How does a binder grip a surface where a small greasy patch is ringed by acidic side chains? It must cover the patch while living with the charges around it. That is the problem this site on a bacterial TfoX N-terminal domain-containing protein poses for our 67-residue helical minibinder. All the structures and binding effects here come from computation, not measurement.

The target: MLDSICPIHSSHYLCSNALSSNGASNMSVDSEFTAFVLDQLSSMGTFETSNQFGGTALLRNGAAFAKIKHGSLWLRVDAGNVDDFIEKGMVQYTYGKDGSRKLNFYETPAEVLEEAETLIQWATKACDAASRSKK

The starting binder: PLANLSPAERERRERLRRKYRPAFDLFYDEMRRLGRAGESEAAEAGMRIALRGFLMTKALLDAEIAQ

Backbone model:
């Protein structure tokens, strides 16, 4: 049995009971991408998933620190981390007519997505940003 | 946790990441472009292909790092 990373966090990897272990060939793109993101974040500790608004939110302590929609991972920002995204030329999440409404989420750079340790660092800062905004 | 990598191993991994950077960017940019184009069967099919390319690139990088 070759359990590379999972055994370290198997008992503490409680992202959600909705984690798709049924990796079927007909998964939607967002579901398949979500599975990849959850695997990359497997060592960051506990968080929950919620399937809402045609996408997936990732939450810690009830605060959304990430969302997956439109083939992208969006991370929560505030003044503490937003410059990391601006430096990489990433765009802010927008919605509404003409994209006139904004959420405090920015798109994750590809170079961050590709390396689990880096992604966890950025996601942890997103958790901090989400925690600060609760109050 | 952070790995205690030697300077040489850290540099090797950076070289490998640079090697695969163009493929990661190609597939991720395509996913993003199609995801913004609105919902259609053609966009979904294209996004799936781009995602599979991205995941294959990740698997190749990981395999070389493990060597």
């Amino acid at each position: 049995m070759l359990d590379s990373i999972c055994p370290i966090h198997s008992s503490h990897y409680l992202c959600s009971n909705a984690l798709s272990s049924n990796g079927a060939s007909n998964m939607s793109v967002d579901s398949e991408f979500t599975a990849f993101v959850l695997d990359q974040l497997s060592s960051m500790g506990t968080f929950e998933t919620s399937n809402q608004f045609g996408g997936t939110a990732l939450l810690r302590n009830g605060a959304a620190f990430a969302k997956i929609k439109h083939g992208s991972l969006w991370l929560r920002v505030d003044a503490g981390n937003v410059d990391d995204f601006i430096e990489k030329g990433m765009v802010q999440y927008t919605y509404g007519k003409d994209g006139s409404r904004k959420l405090n989420f920015y798109e994750t750079p590809a170079e961050v997505l590709e390396e689990a340790e880096t992604l966890i660092q950025w996601a942890t800062k997103a958790c901090d940003a989400a925690s600060r905004s609760k109050k | 946790p952070l790995a205690n990598l030697s300077p040489a191993e850290r540099e090797r991994r950076e070289r490998l990441r640079r090697k695969y950077r163009p493929a990661f960017d190609l597939f991720y940019d395509e996913m993003r472009r199609l995801g913004r184009a609105g919902e259609s069967e053609a966009a979904e099919a294209g996004m799936r292909i781009a995602l599979r390319g991205f995941l294959m690139t990740k698997a190749l990088l990981d395999a070389e790092i493990a060597q």

Binder F24, in the first helix, rests against target E114. Which way does F24I move binding? Neither way, by the prediction. Isoleucine still meets E114, so the ring seems dispensable here, but we keep the starting design.

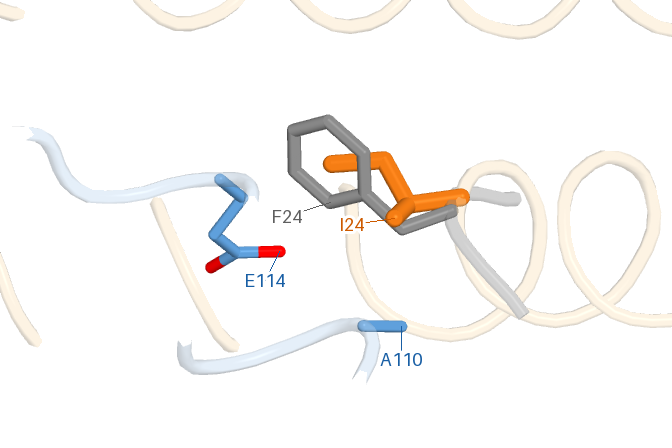
F24I near target A110 and E114, with the old side chain gray, the new one orange and target residues blue. Dashes in these pictures mark polar contacts in a single prediction; the text counts only contacts that most of the models share.

Binder M31 lies against target F33 and G71. What consequence does M31G have? Predicted binding becomes weaker. Glycine only grazes target H70, and probably leaves a hollow where methionine covered the patch.

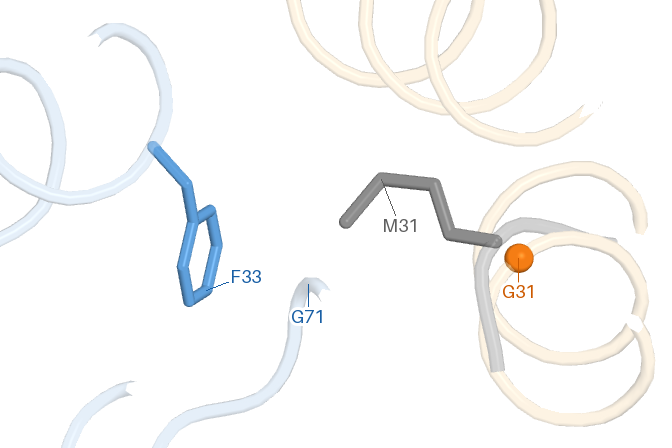
M31G beside target F33 and G71.

In the second helix, binder L51 touches target V29, E32 and F33. Does L51F strengthen the hold? No, modelled binding gets weaker. The ring reaches target F36 but lets go of V29, apparently a poor trade in this design.

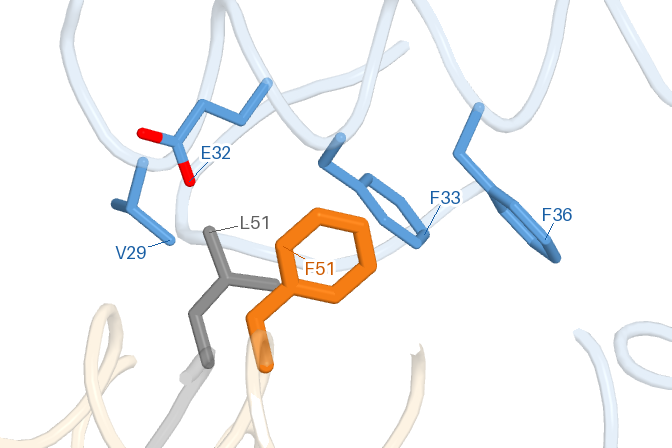
L51F among target V29, E32, F33 and F36.

Binder E44 leans on target V29 and hydrogen-bonds to its backbone. What does E44V do? It badly erodes predicted binding. Valine hardly reaches V29, and its side chain cannot hydrogen-bond, so this edge of the interface probably loses an anchor.

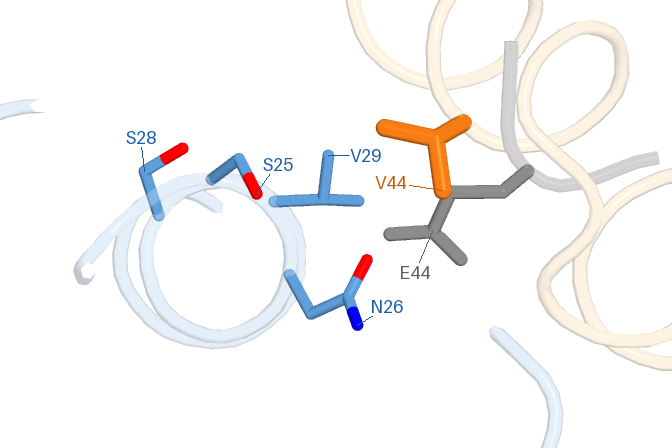
E44V near target S28 and V29.

Binder R36 forms a salt bridge with target E107. How does R36W change affinity? It is expected to stay about level, and the swap is not kept. Tryptophan settles against target H70 and W74, perhaps offsetting the loss of the bridge and of binder E44's hydrogen bond.

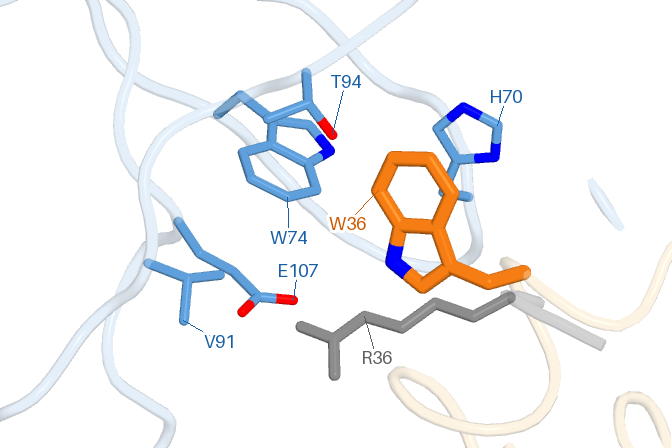
R36W with target H70, W74 and E107.

Binder D25, in the first helix, just brushes target A110. In which direction does D25R take binding? Predicted binding improves. Arginine forms a salt bridge with target E111, and binder Y28 gains contact with target F33 and S72. Turning a negative charge positive beside the acidic rim is the likely benefit. This becomes the best design so far, and we build on it.

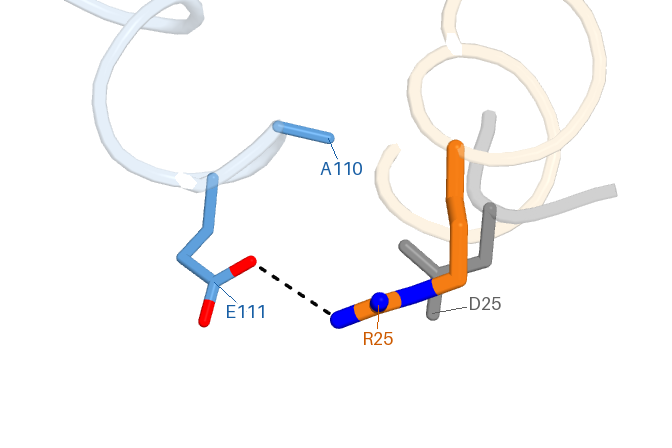
D25R beside target A110 and E111.

Binder R17 pairs with target E115, while binder M47 touches target V29. What follows from R17K/M47F? Computed binding becomes much weaker. Lysine keeps the salt bridge and phenylalanine adds target G71, but binder M31 loses target V29 and G71, and binder Y28 loses target F33. The ring may crowd its neighbours, though we cannot separate the swaps.

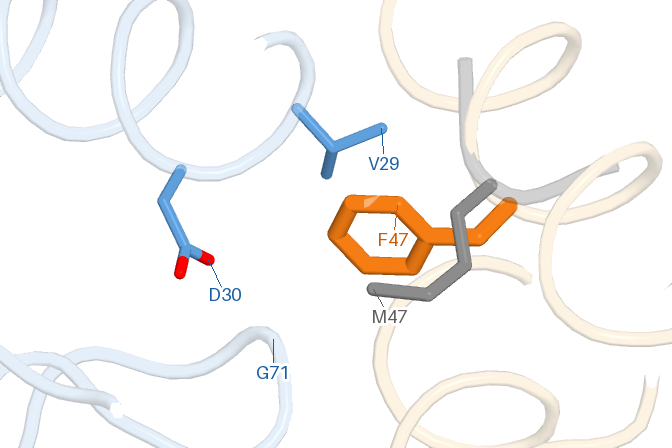
M47F near target V29, D30 and G71.

Binder F54, in the second helix, sits against target F36 and L113. Does F54R tighten the grip? No, predicted binding gets far weaker. The binder can no longer be placed reliably, so we have no new contacts to read. Burying a charge among nonpolar side chains is the likely trouble.

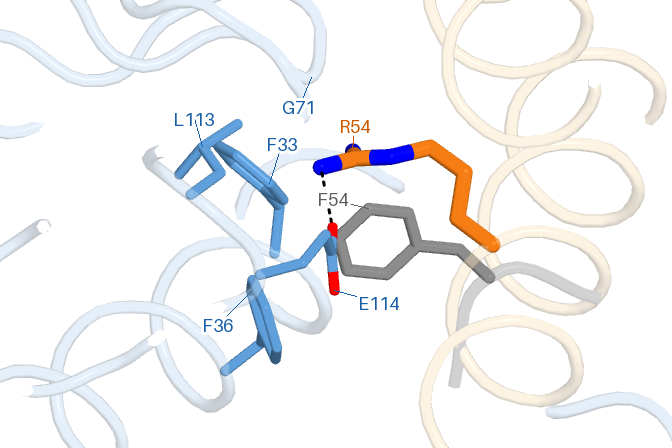
F54R with target F33, F36 and L113.

Binder Y28 touches target F33, S72, A110 and L113, and hydrogen-bonds to the target backbone at L73 and T108. Briefly, what does Y28I do? It erodes modelled binding. Isoleucine keeps only A110 and L113. The hydrogen bonds go, although binder R32 picks up the one to T108; a short, branched side chain may simply fail to fill the space toward F33.

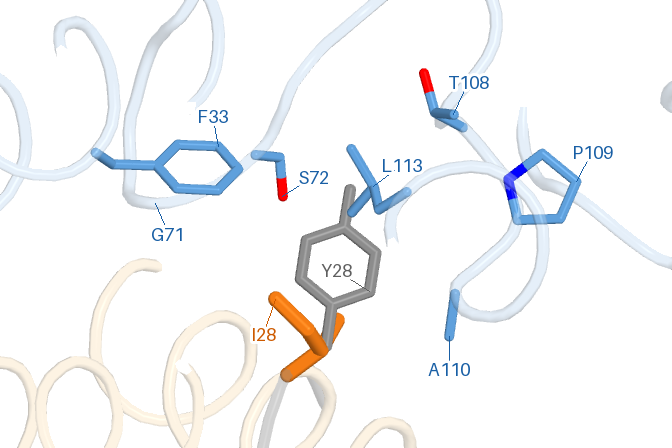
Y28I among target F33, S72, T108, A110 and L113.

Binder R48 touches target V29, hydrogen-bonds to the backbone of target M27 and pairs with target E32. How does R48I affect affinity? It is predicted to lower it. Only the V29 contact survives, and nearby binder E44 loses its hold on that residue. Arginine's long reach and charged tip probably secure this edge.

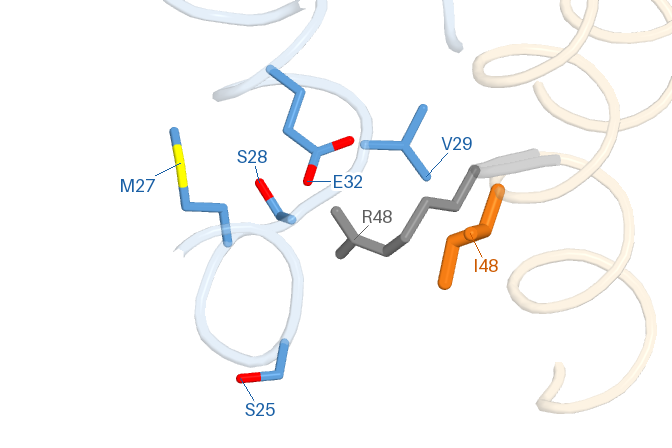
R48I near target M27, V29 and E32.

Return to binder L51, lying across target V29, E32 and F33. Which way does binding go with L51H? It deteriorates sharply in the prediction. Histidine retains only F33, and binder Y28 slips off target F33 and S72. A polar ring seems poorly suited to covering this greasy spot.

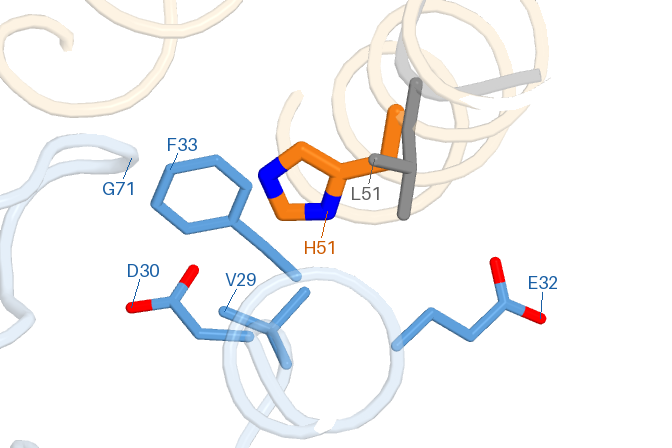
L51H with target V29, E32 and F33.

Binder R48 and L51 both meet target V29 and E32, with the former also reaching M27 and the latter F33. What is the consequence of R48K/L51F? Predicted binding becomes much weaker. Lysine touches V29 but makes neither the salt bridge nor the backbone hydrogen bond, while phenylalanine trades V29 for target F36. Both swaps may contribute.

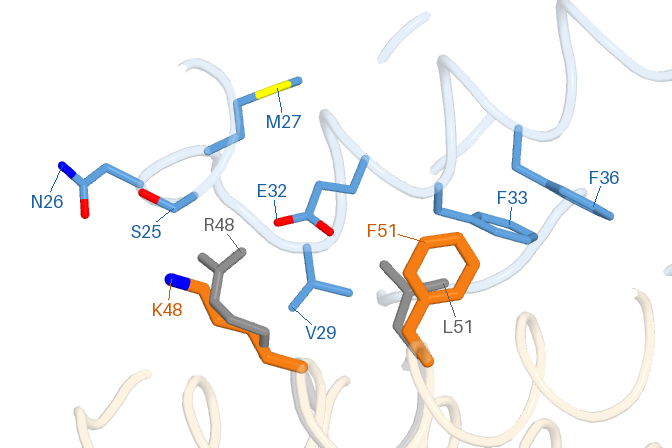
R48K/L51F near target M27, V29, E32, F33 and F36.

Binder G35, in the first helix, makes glancing contact with target H70. Does G35L strengthen the hold? No, computed binding gets far weaker, and no dependable bound arrangement emerges. The helix probably passes too close to the target's loop to admit a leucine.

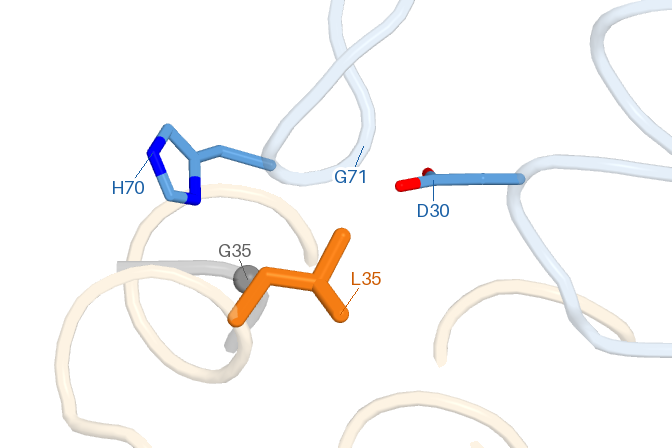
G35L, laid onto the earlier design's pose, beside target D30, H70 and G71.

Binder Y28 spans target F33, S72, A110 and L113 and bonds to the target backbone, while binder R36 pairs with target E107. In short, what does Y28M/R36H do? It boosts predicted binding. Methionine keeps F33, A110 and L113, histidine meets target H70, and binder R32 takes over the hydrogen bond to target T108. Flexible methionine reaches F33 where isoleucine does not, which may matter more than tyrosine's hydroxyl, but neither swap can claim the credit alone. Both join D25R in the best design so far.

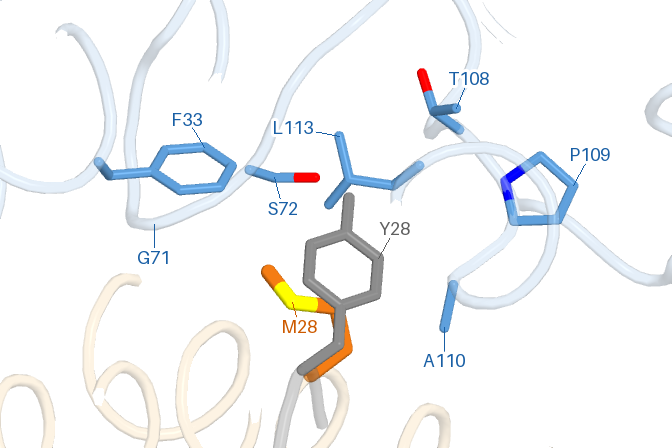
Y28M among target F33, T108, A110 and L113.

Binder R25 holds its salt bridge to target E111. How does R25I change affinity? It is expected to lower it greatly. Isoleucine rests on target A110 and the bridge disappears, supporting the idea that this position benefits from positive charge, beyond merely shedding aspartate.

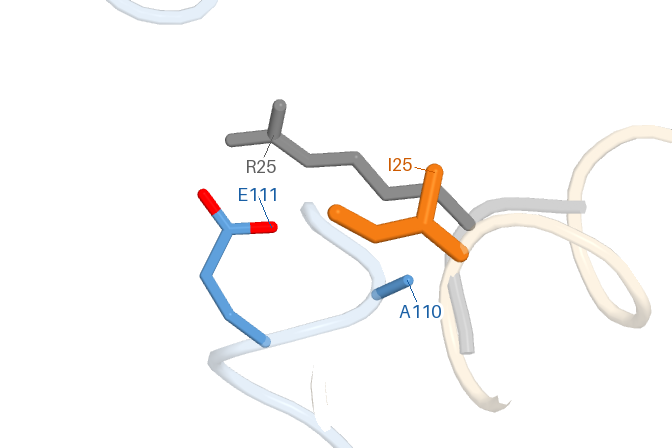
R25I beside target A110 and E111.

Binder R21, in the first helix, touches target E111; binder D62, in the second, has no lasting target contact. Where does R21H/D62L send binding? Modelled binding deteriorates steeply. Histidine keeps E111 and adds a hydrogen bond to target E114, while leucine still finds no steady partner. These contacts do not explain the loss.

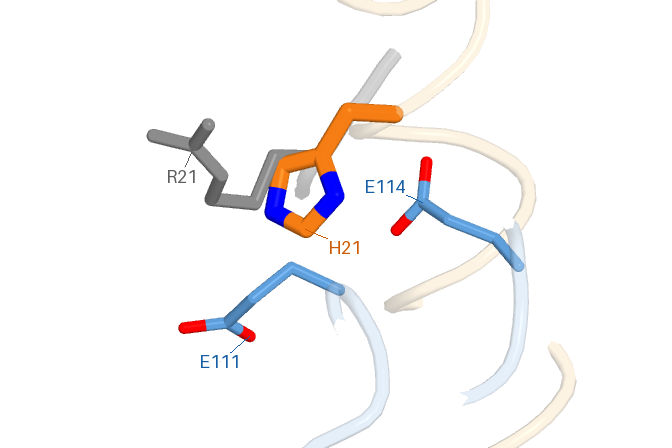
R21H near target E111 and E114.

In the best design so far, binder L51 still touches target V29, E32 and F33. What consequence does L51F have here? Predicted binding becomes stronger, and we keep the swap. The ring now adds target F36 without surrendering V29, and binder R25 gains a hydrogen bond to the backbone of target K88. The changes in the first helix may let the binder sit so that the larger ring fits.

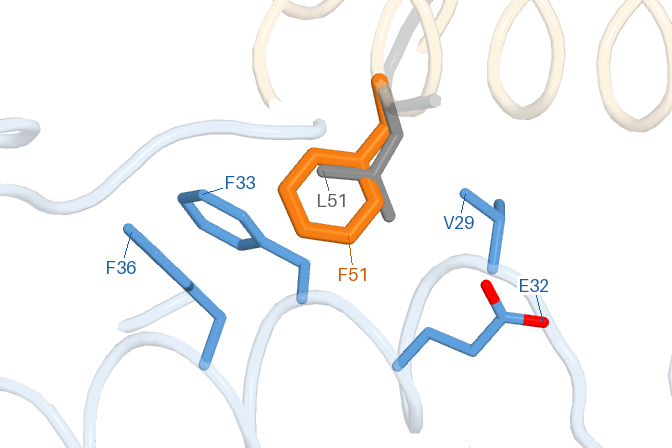
L51F among target V29, E32, F33 and F36.

The best design overall carries D25R/Y28M/R36H/L51F. It is predicted to bind far better than the start, with a confidently modelled interface.

Its sequence: PLANLSPAERERRERLRRKYRPAFRLFMDEMRRLGHAGESEAAEAGMRIAFRGFLMTKALLDAEIAQ

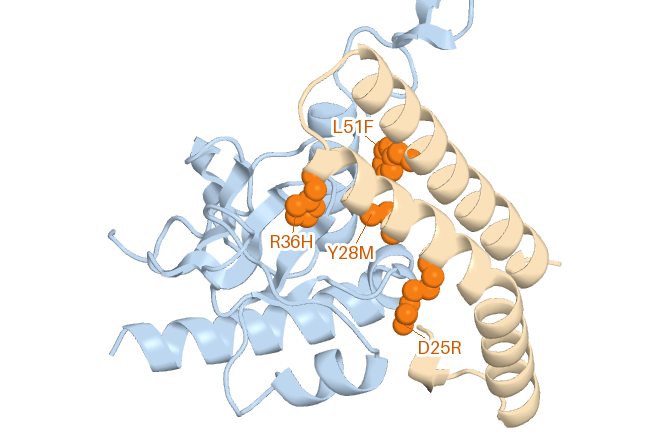
The whole final complex, with the target pale blue, the binder pale orange and side chains that differ from the start as orange spheres.

So what does this target want? The predictions favor a nonpolar core over target V29, F33, F36 and L113, built from binder M28, M31, F51 and F54. Position 28 seems to need enough reach to meet F33, and phenylalanine at 51 is favored only in a setting where it covers both V29 and F36.

Around that core, they favor long polar side chains with specific partners: binder R25 for target E111, binder R48 for target E32 and the M27 backbone, and binder E44 for target V29. Binder position 35 appears to need to stay small, while 24 and 36 are more forgiving. The predictions argue against putting charged or polar groups into the core, hollowing it out, adding bulk beside the target's H70 loop, or replacing the binder's polar anchors with short greasy side chains.